# Interface edits in a minibinder against a Spirosoma YrhB domain-containing protein

The starting design is a 64-residue minibinder that rests a three-stranded sheet and a loop against a YrhB domain-containing protein from Spirosoma.

Starting design: SGEPIFRFNVERDFEGRKIAPALFIYEDGEAETANKPVSESMTDDEAEAILREKFERNVAKRRQ

Target, possibly one domain of the full protein: MKTAVLYAFLIITCQSVKKHPTSKMTQQEARTIALEYMKTLDLDKPGEHFVIIDSKIIEKSYAWVFPITTEMHNKTGDIKYAVPGVGPIIVDRQHRTAHIAPTSVPIETYLKYYEDQLKKP

Modelled complex:
Amino acid sequence: MKTAVLYAFLIITCQSVKKHPTSKMTQQEARTIALEYMKTLDLDKPGEHFVIIDSKIIEKSYAWVFPITTEMHNKTGDIKYAVPGVGPIIVDRQHRTAHIAPTSVPIETYLKYYEDQLKKP
Amino acid sequence: SGEPIFRFNVERDFEGRKIAPALFIYEDGEAETANKPVSESMTDDEAEAILREKFERNVAKRRQ
């Protein structure tokens, strides 16, 4: 009984890791993932609430890209509200995972590197 | 225009090296960025202190 249950659980677990079809991930689904990921970064400080810059969202076949900044910087454009070194959030459409990109290179340079890494066997 | 503002962070660059970007905003409203490579033995606090000292020297120099 235990062996049969464990075997069935293992089979179910393997099925549950199947990737969501990449062509079906909407911006809204990706935004939800990005927002949950932002919570894990512990970025917020008094007066420094981070938000997605809606006008700069990028869609690629392999990922959604969500640049972020403080709410006051986004609203006012005033550099005194900017925080250096906080890059865009990359949401992988296939793996449904998120990470933050570096600010040391242009985003398109990083995205090319990221895409190439996805093609590695 | 106003009091000087120092902002600081730590991130990894494209090659995976630890760097400390900073934003220096001066009393006249001018801004500049600074970056400091962070060795494995240097803490974030040590990197911040070095950059803050540079910023404070720059502020003092501009007041002369």

The binder's first strand supplies most of the polar contacts. Its Arg7 forms a salt bridge with target Glu48, while its Asn9 and Glu11 hydrogen-bond to target loops at Pro84 and Thr103. From the other strands, binder Leu23, Ile25 and Ala31 gather around target Ile79. Binder Phe14, in the loop, lies against target Val105, Tyr110 and Tyr113.

All structures and outcomes here are computed predictions, and binding has not been measured. Each mutant is made from, and compared with, the best design so far.

## N35F

N35F is predicted to make a tighter binder than the starting design. Asn35, on the binder's third strand, has no lasting target contact, whereas Phe35 rests on target Thr103 and Ser104. Binder Glu11 also gains a hydrogen bond to the Ser104 backbone, though binder Ile5 leaves target Lys80. The ring probably helps by covering more of the target loop. The edit is kept.

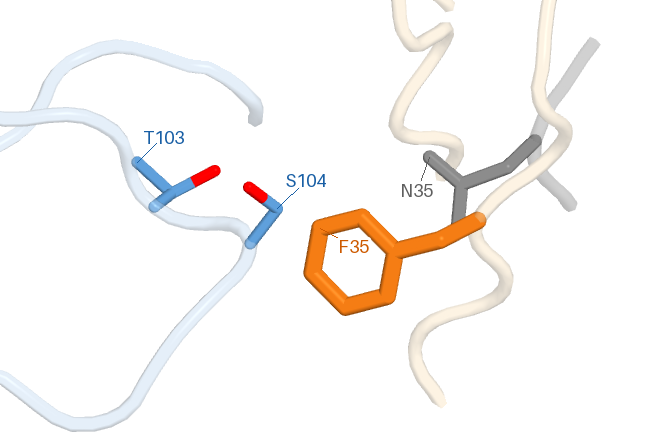
N35F, with the old side chain in gray, the new one in orange, and target Thr103 and Ser104 in blue. Throughout, dashed lines are the polar contacts of just the one model drawn; only those that persist from model to model count as bonds in the text.

## E27D

E27D leaves predicted binding essentially unchanged. Neither acid holds a target contact from this binder loop, which may explain why length matters little. The salt bridge from binder Arg7 to target Glu48 reappears, without a net benefit. Glu27 stays.

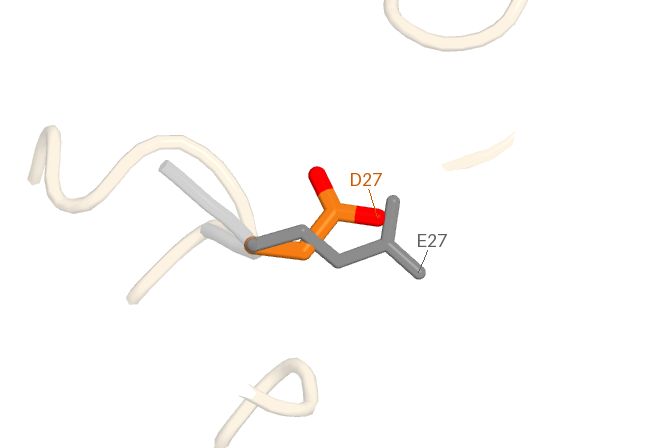
E27D, with no target residue near enough to draw.

## N9L

Against the best design so far, N9L is computed to be far worse. Binder Asn9 hydrogen-bonds to the backbone of target Pro84 and lies against Pro84 and Gly85. Leucine's side chain cannot make that bond, a plausible cause, but the mutant cannot be placed reliably on the target. Asn9 stays.

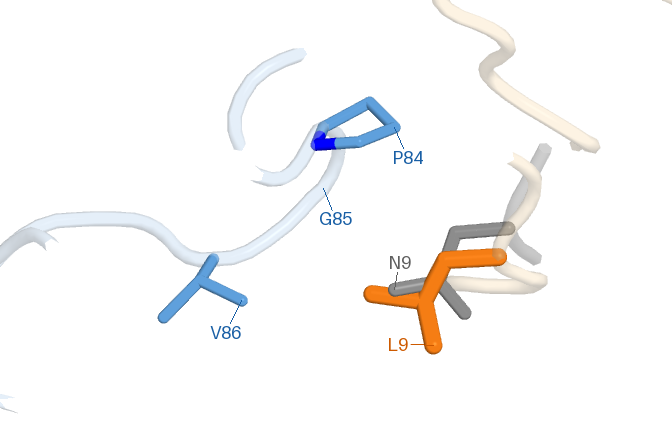
N9L beside target Pro84, Gly85 and Val86.

## F14M

The F14M mutant looks like an improvement in the prediction. In the binder loop, Met14 still meets target Tyr110 and Tyr113 but lacks phenylalanine's contact with Val105 and backbone hydrogen bond to Tyr113. Binder Arg7 regains its salt bridge, while binder Glu11 loses its bonds to target Ser104. A flexible chain may fit the tyrosines better, although the contacts do not clearly explain the gain. The edit is kept.

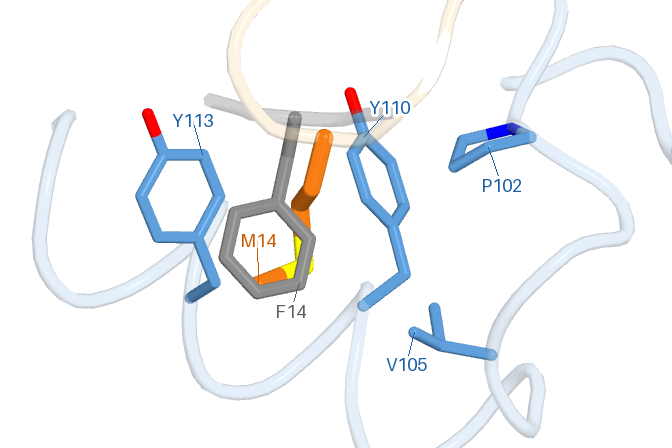
F14M among target Pro102, Val105, Tyr110 and Tyr113.

## P21A

Consider P21A, which is predicted to help binding. Pro21, on the binder's second strand, presses against target Pro84 and Gly85, while alanine only grazes them. Hydrogen bonds return between binder Glu11 and target Ser104, and between the binder's Met14 backbone and target Tyr113. Proline constrains a strand and lacks a backbone NH, so removing it may let the sheet settle better. The edit is kept.

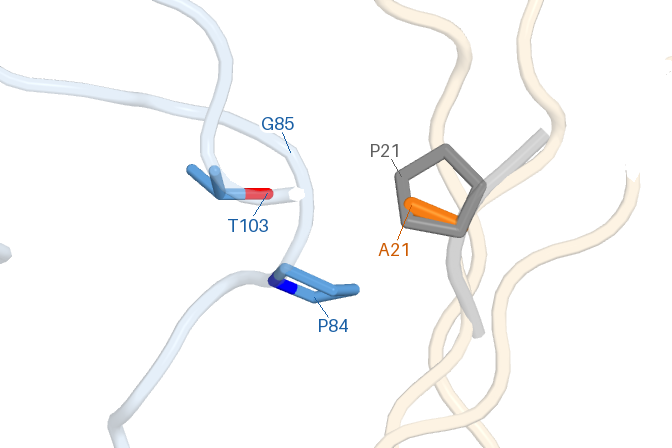
P21A near target Pro84, Gly85 and Thr103.

## A31N

A31N is expected to make the binder neither tighter nor looser. Both residues reach target Ile79 from the third strand, and the added amide finds no hydrogen-bond partner on the target. Ala31 stays.

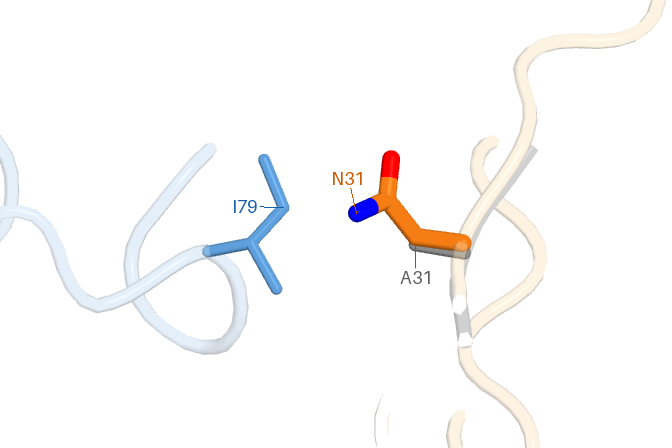
A31N next to target Ile79.

## E11I

E11I greatly weakens predicted binding. Binder Glu11 sits against target Pro102 and Thr103 and hydrogen-bonds to the backbones and side chains of Thr103 and Ser104. Isoleucine meets only target Gly85, and binder Phe35 loses touch with Ser104. The likely cost is the missing carboxylate, which suits a loop presenting NH and hydroxyl groups. Glu11 stays.

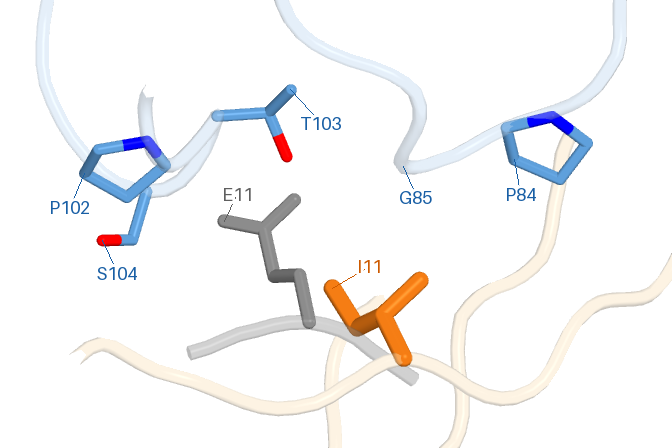
E11I with target Pro84, Gly85, Pro102, Thr103 and Ser104.

## D13I

Compared with the best design so far, D13I comes out far worse in the prediction. Asp13, on the binder's first strand, only brushes target Pro102 and Ser104. Isoleucine makes fuller contact with Pro102, and the binder's Met14 backbone loses its bond to target Tyr113. A bulky, branched group may disturb the adjoining binder loop, though these changes hardly explain so large a drop. The edit is discarded.

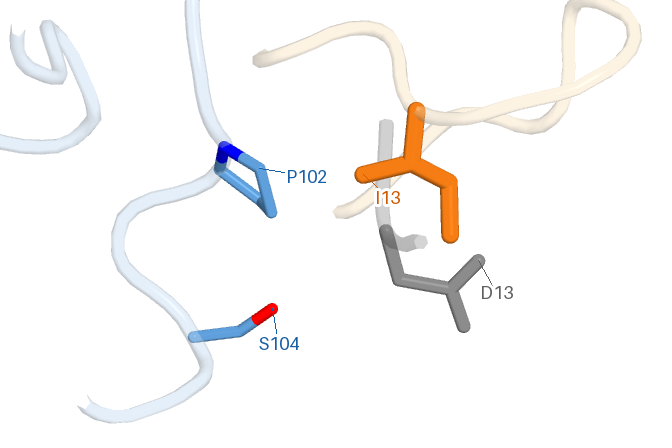
D13I near target Pro102 and Ser104.

## I19N

As modelled, the I19N mutant looks like a wash. Either side chain on the binder's second strand just skims target Ser104. Binder Glu11 loses its bond to the Ser104 side chain, and binder Met14 its bond to target Tyr113, suggesting that neither bond is essential. Ile19 stays.

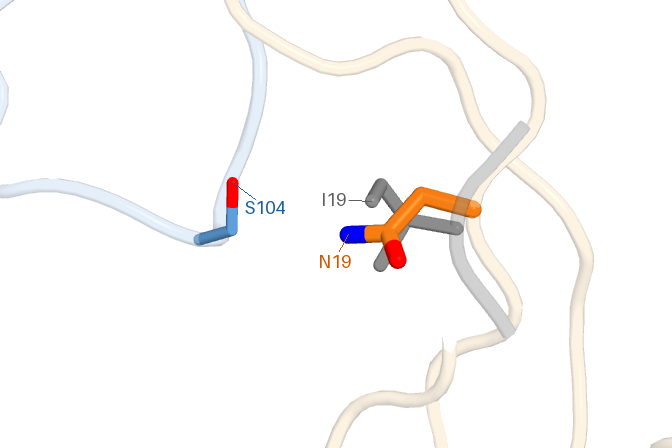
I19N beside target Ser104.

## N9T

Next is N9T, which is predicted to hurt binding badly. Threonine lies against target Pro84 and Gly85 but lacks binder Asn9's hydrogen bond to the Pro84 backbone. Together with N9L, this suggests that the position needs the reach and geometry of asparagine's amide, and that polarity alone is insufficient. Asn9 stays.

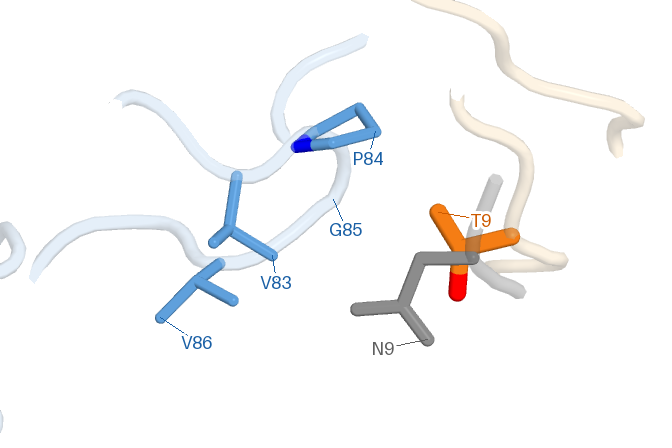
N9T with target Val83, Pro84, Gly85 and Val86.

## E11Y

E11Y is expected to make a much looser binder. Like isoleucine, tyrosine touches only target Gly85 and gives up the hydrogen bonds to Thr103 and Ser104. Binder Ala31 also parts from target Ile79, and Phe35 from target Ser104. New contacts elsewhere, including binder Ile5 with target Lys80, apparently cannot compensate. Glu11 stays.

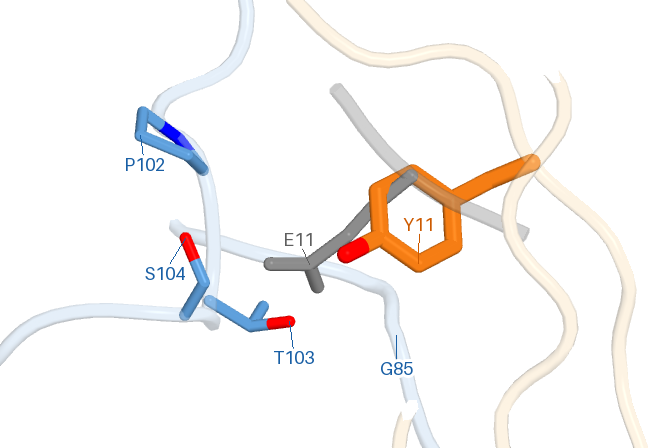
E11Y with target Gly85, Pro102, Thr103 and Ser104.

## F8W

F8W leaves modelled binding about where it was. Although this first-strand position lies between binder Arg7 and Asn9, either ring has only glancing contact with target Pro84. Side chains alternate sides along a strand, so this one probably faces away. Phe8 stays.

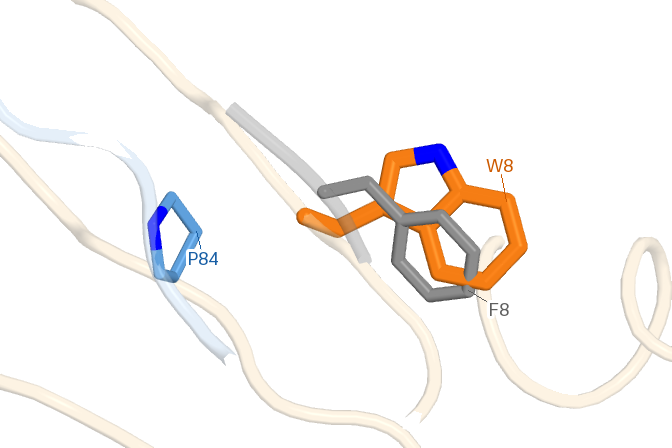
F8W near target Pro84.

## D13S

Set against the best design so far, D13S is computed to be about equivalent. Binder Asp13 grazes target Pro102 and Ser104, and serine grazes Pro102 alone. The charge therefore seems dispensable, and the contrast with isoleucine suggests a preference for small polar residues. Asp13 stays.

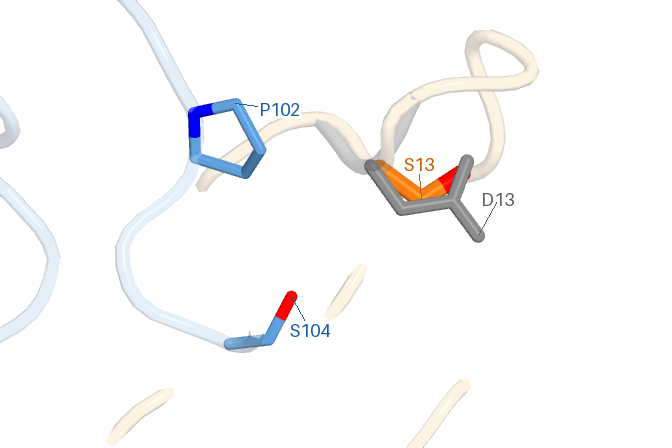
D13S beside target Pro102 and Ser104.

## E11Q

The E11Q mutant looks like a step backward in predicted binding. Glutamine retains the hydrogen bonds to target Thr103 but loses those to Ser104 and the contact with Pro102. Binder Met14 also loses its bond to target Tyr113. Since glutamine matches glutamate in length, the charged, fully hydrogen-bond-accepting tip appears to matter. Glu11 stays.

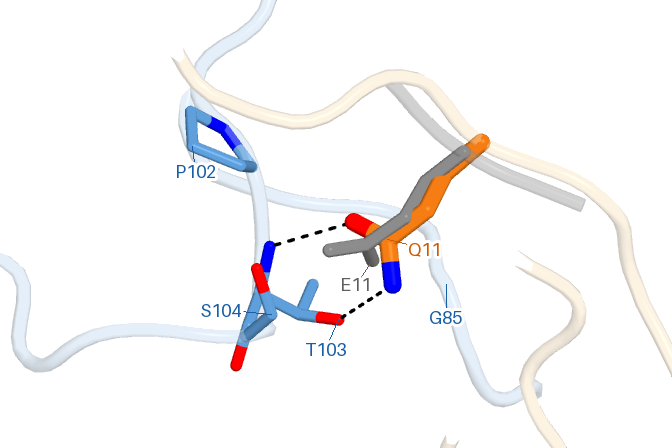
E11Q among target Gly85, Pro102, Thr103 and Ser104.

## E11D

Now take E11D, which sharply reduces predicted binding. Aspartate contacts target Gly85, Pro102 and Thr103 and still bonds to Thr103. The bonds to target Ser104 disappear, as does binder Met14's bond to target Tyr113. The charge is preserved, so the shorter chain probably cannot place it across the loop. Glu11 stays.

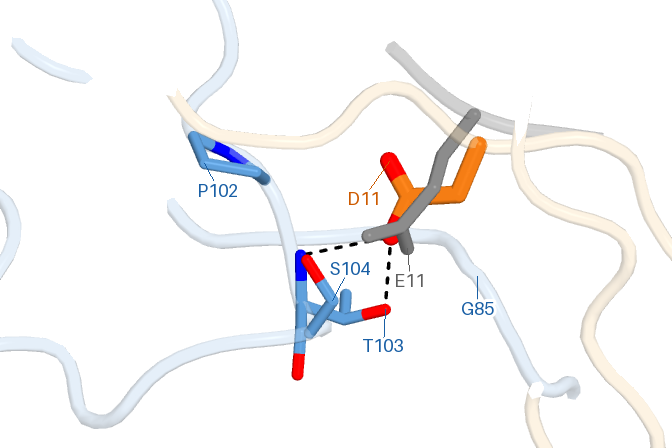
E11D near target Gly85, Pro102, Thr103 and Ser104.

## R7I

R7I is predicted to make a far looser binder. Binder Arg7 pairs with target Glu48, hydrogen-bonds to the backbones of Lys80 and Ala82, and lies along Pro84. Isoleucine has neither the charge nor the side-chain donors for this role, which likely explains the loss. Its own contacts are unknown because no dependable bound arrangement emerges. Arg7 stays.

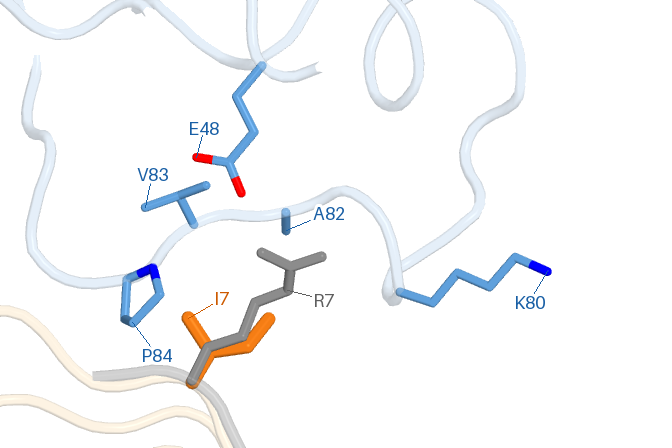
R7I laid onto the earlier design's pose, with target Glu48, Lys80, Ala82, Val83 and Pro84.

## F8A

The F8A mutant looks like a draw in the prediction. Alanine, like phenylalanine, scarcely reaches target Pro84, and binder Asn9 stops packing against Pro84 while keeping its hydrogen bond. With both larger and smaller residues tolerated, this side chain seems to add little to the interface. Phe8 stays.

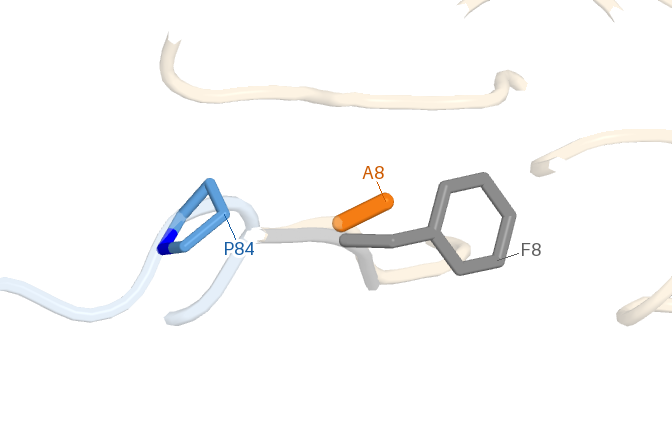
F8A next to target Pro84.

## I25L

Relative to the best design so far, I25L is predicted to bind about equally well. Both isomers rest on target Ile79 and Lys80 from the second strand, although binder Leu23 loses contact with target Ala82. Either hydrophobic shape appears adequate. Ile25 stays.

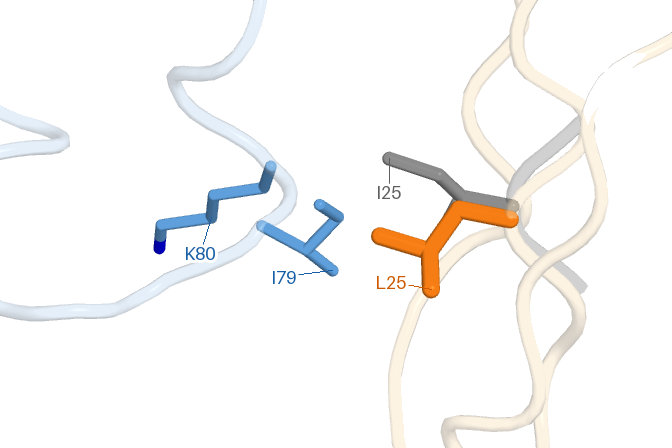
I25L against target Ile79 and Lys80.

## The design with N35F, F14M and P21A

The best design overall carries N35F, F14M and P21A. It is predicted to bind far better than the starting design, and its interface is modelled with confidence.

Final design: SGEPIFRFNVERDMEGRKIAAALFIYEDGEAETAFKPVSESMTDDEAEAILREKFERNVAKRRQ

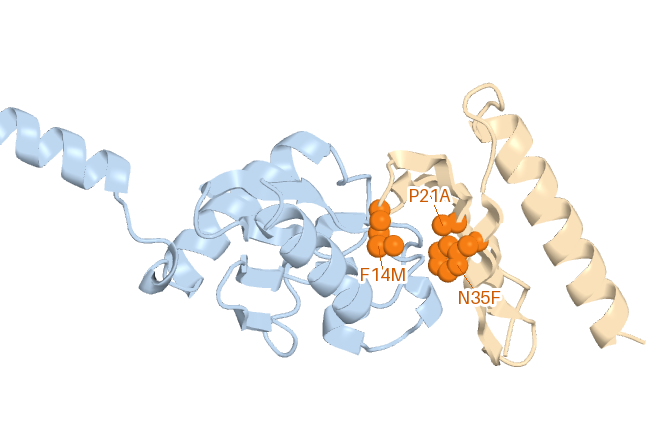
The final complex, with the target in pale blue, the binder in pale orange, and side chains that differ from the start as orange spheres.

## What this target wants from a binder

The predictions favor precise polar contacts from the binder's first strand, many of them to exposed target backbone. Arg7 supplies a long cationic donor for target Glu48 and the Lys80 and Ala82 backbones. Asn9 supplies an amide for the backbone of target Pro84. Glu11 supplies a carboxylate with enough reach for both target Thr103 and Ser104.

Around these, the predictions favor mostly hydrophobic cover: binder Phe35 over target Thr103 and Ser104, flexible binder Met14 against target Val105, Tyr110 and Tyr113, and binder Leu23, Ile25 and Ala31 around target Ile79. Alanine is preferred to proline at binder position 21, while positions 8, 19, 25, 27 and 31 tolerate the edits tried without benefiting.

The predictions argue against a bulky hydrophobic residue such as isoleucine at binder position 13, and against replacing Arg7, Asn9 or Glu11. At Glu11, even the close relatives glutamine and aspartate are expected to weaken binding.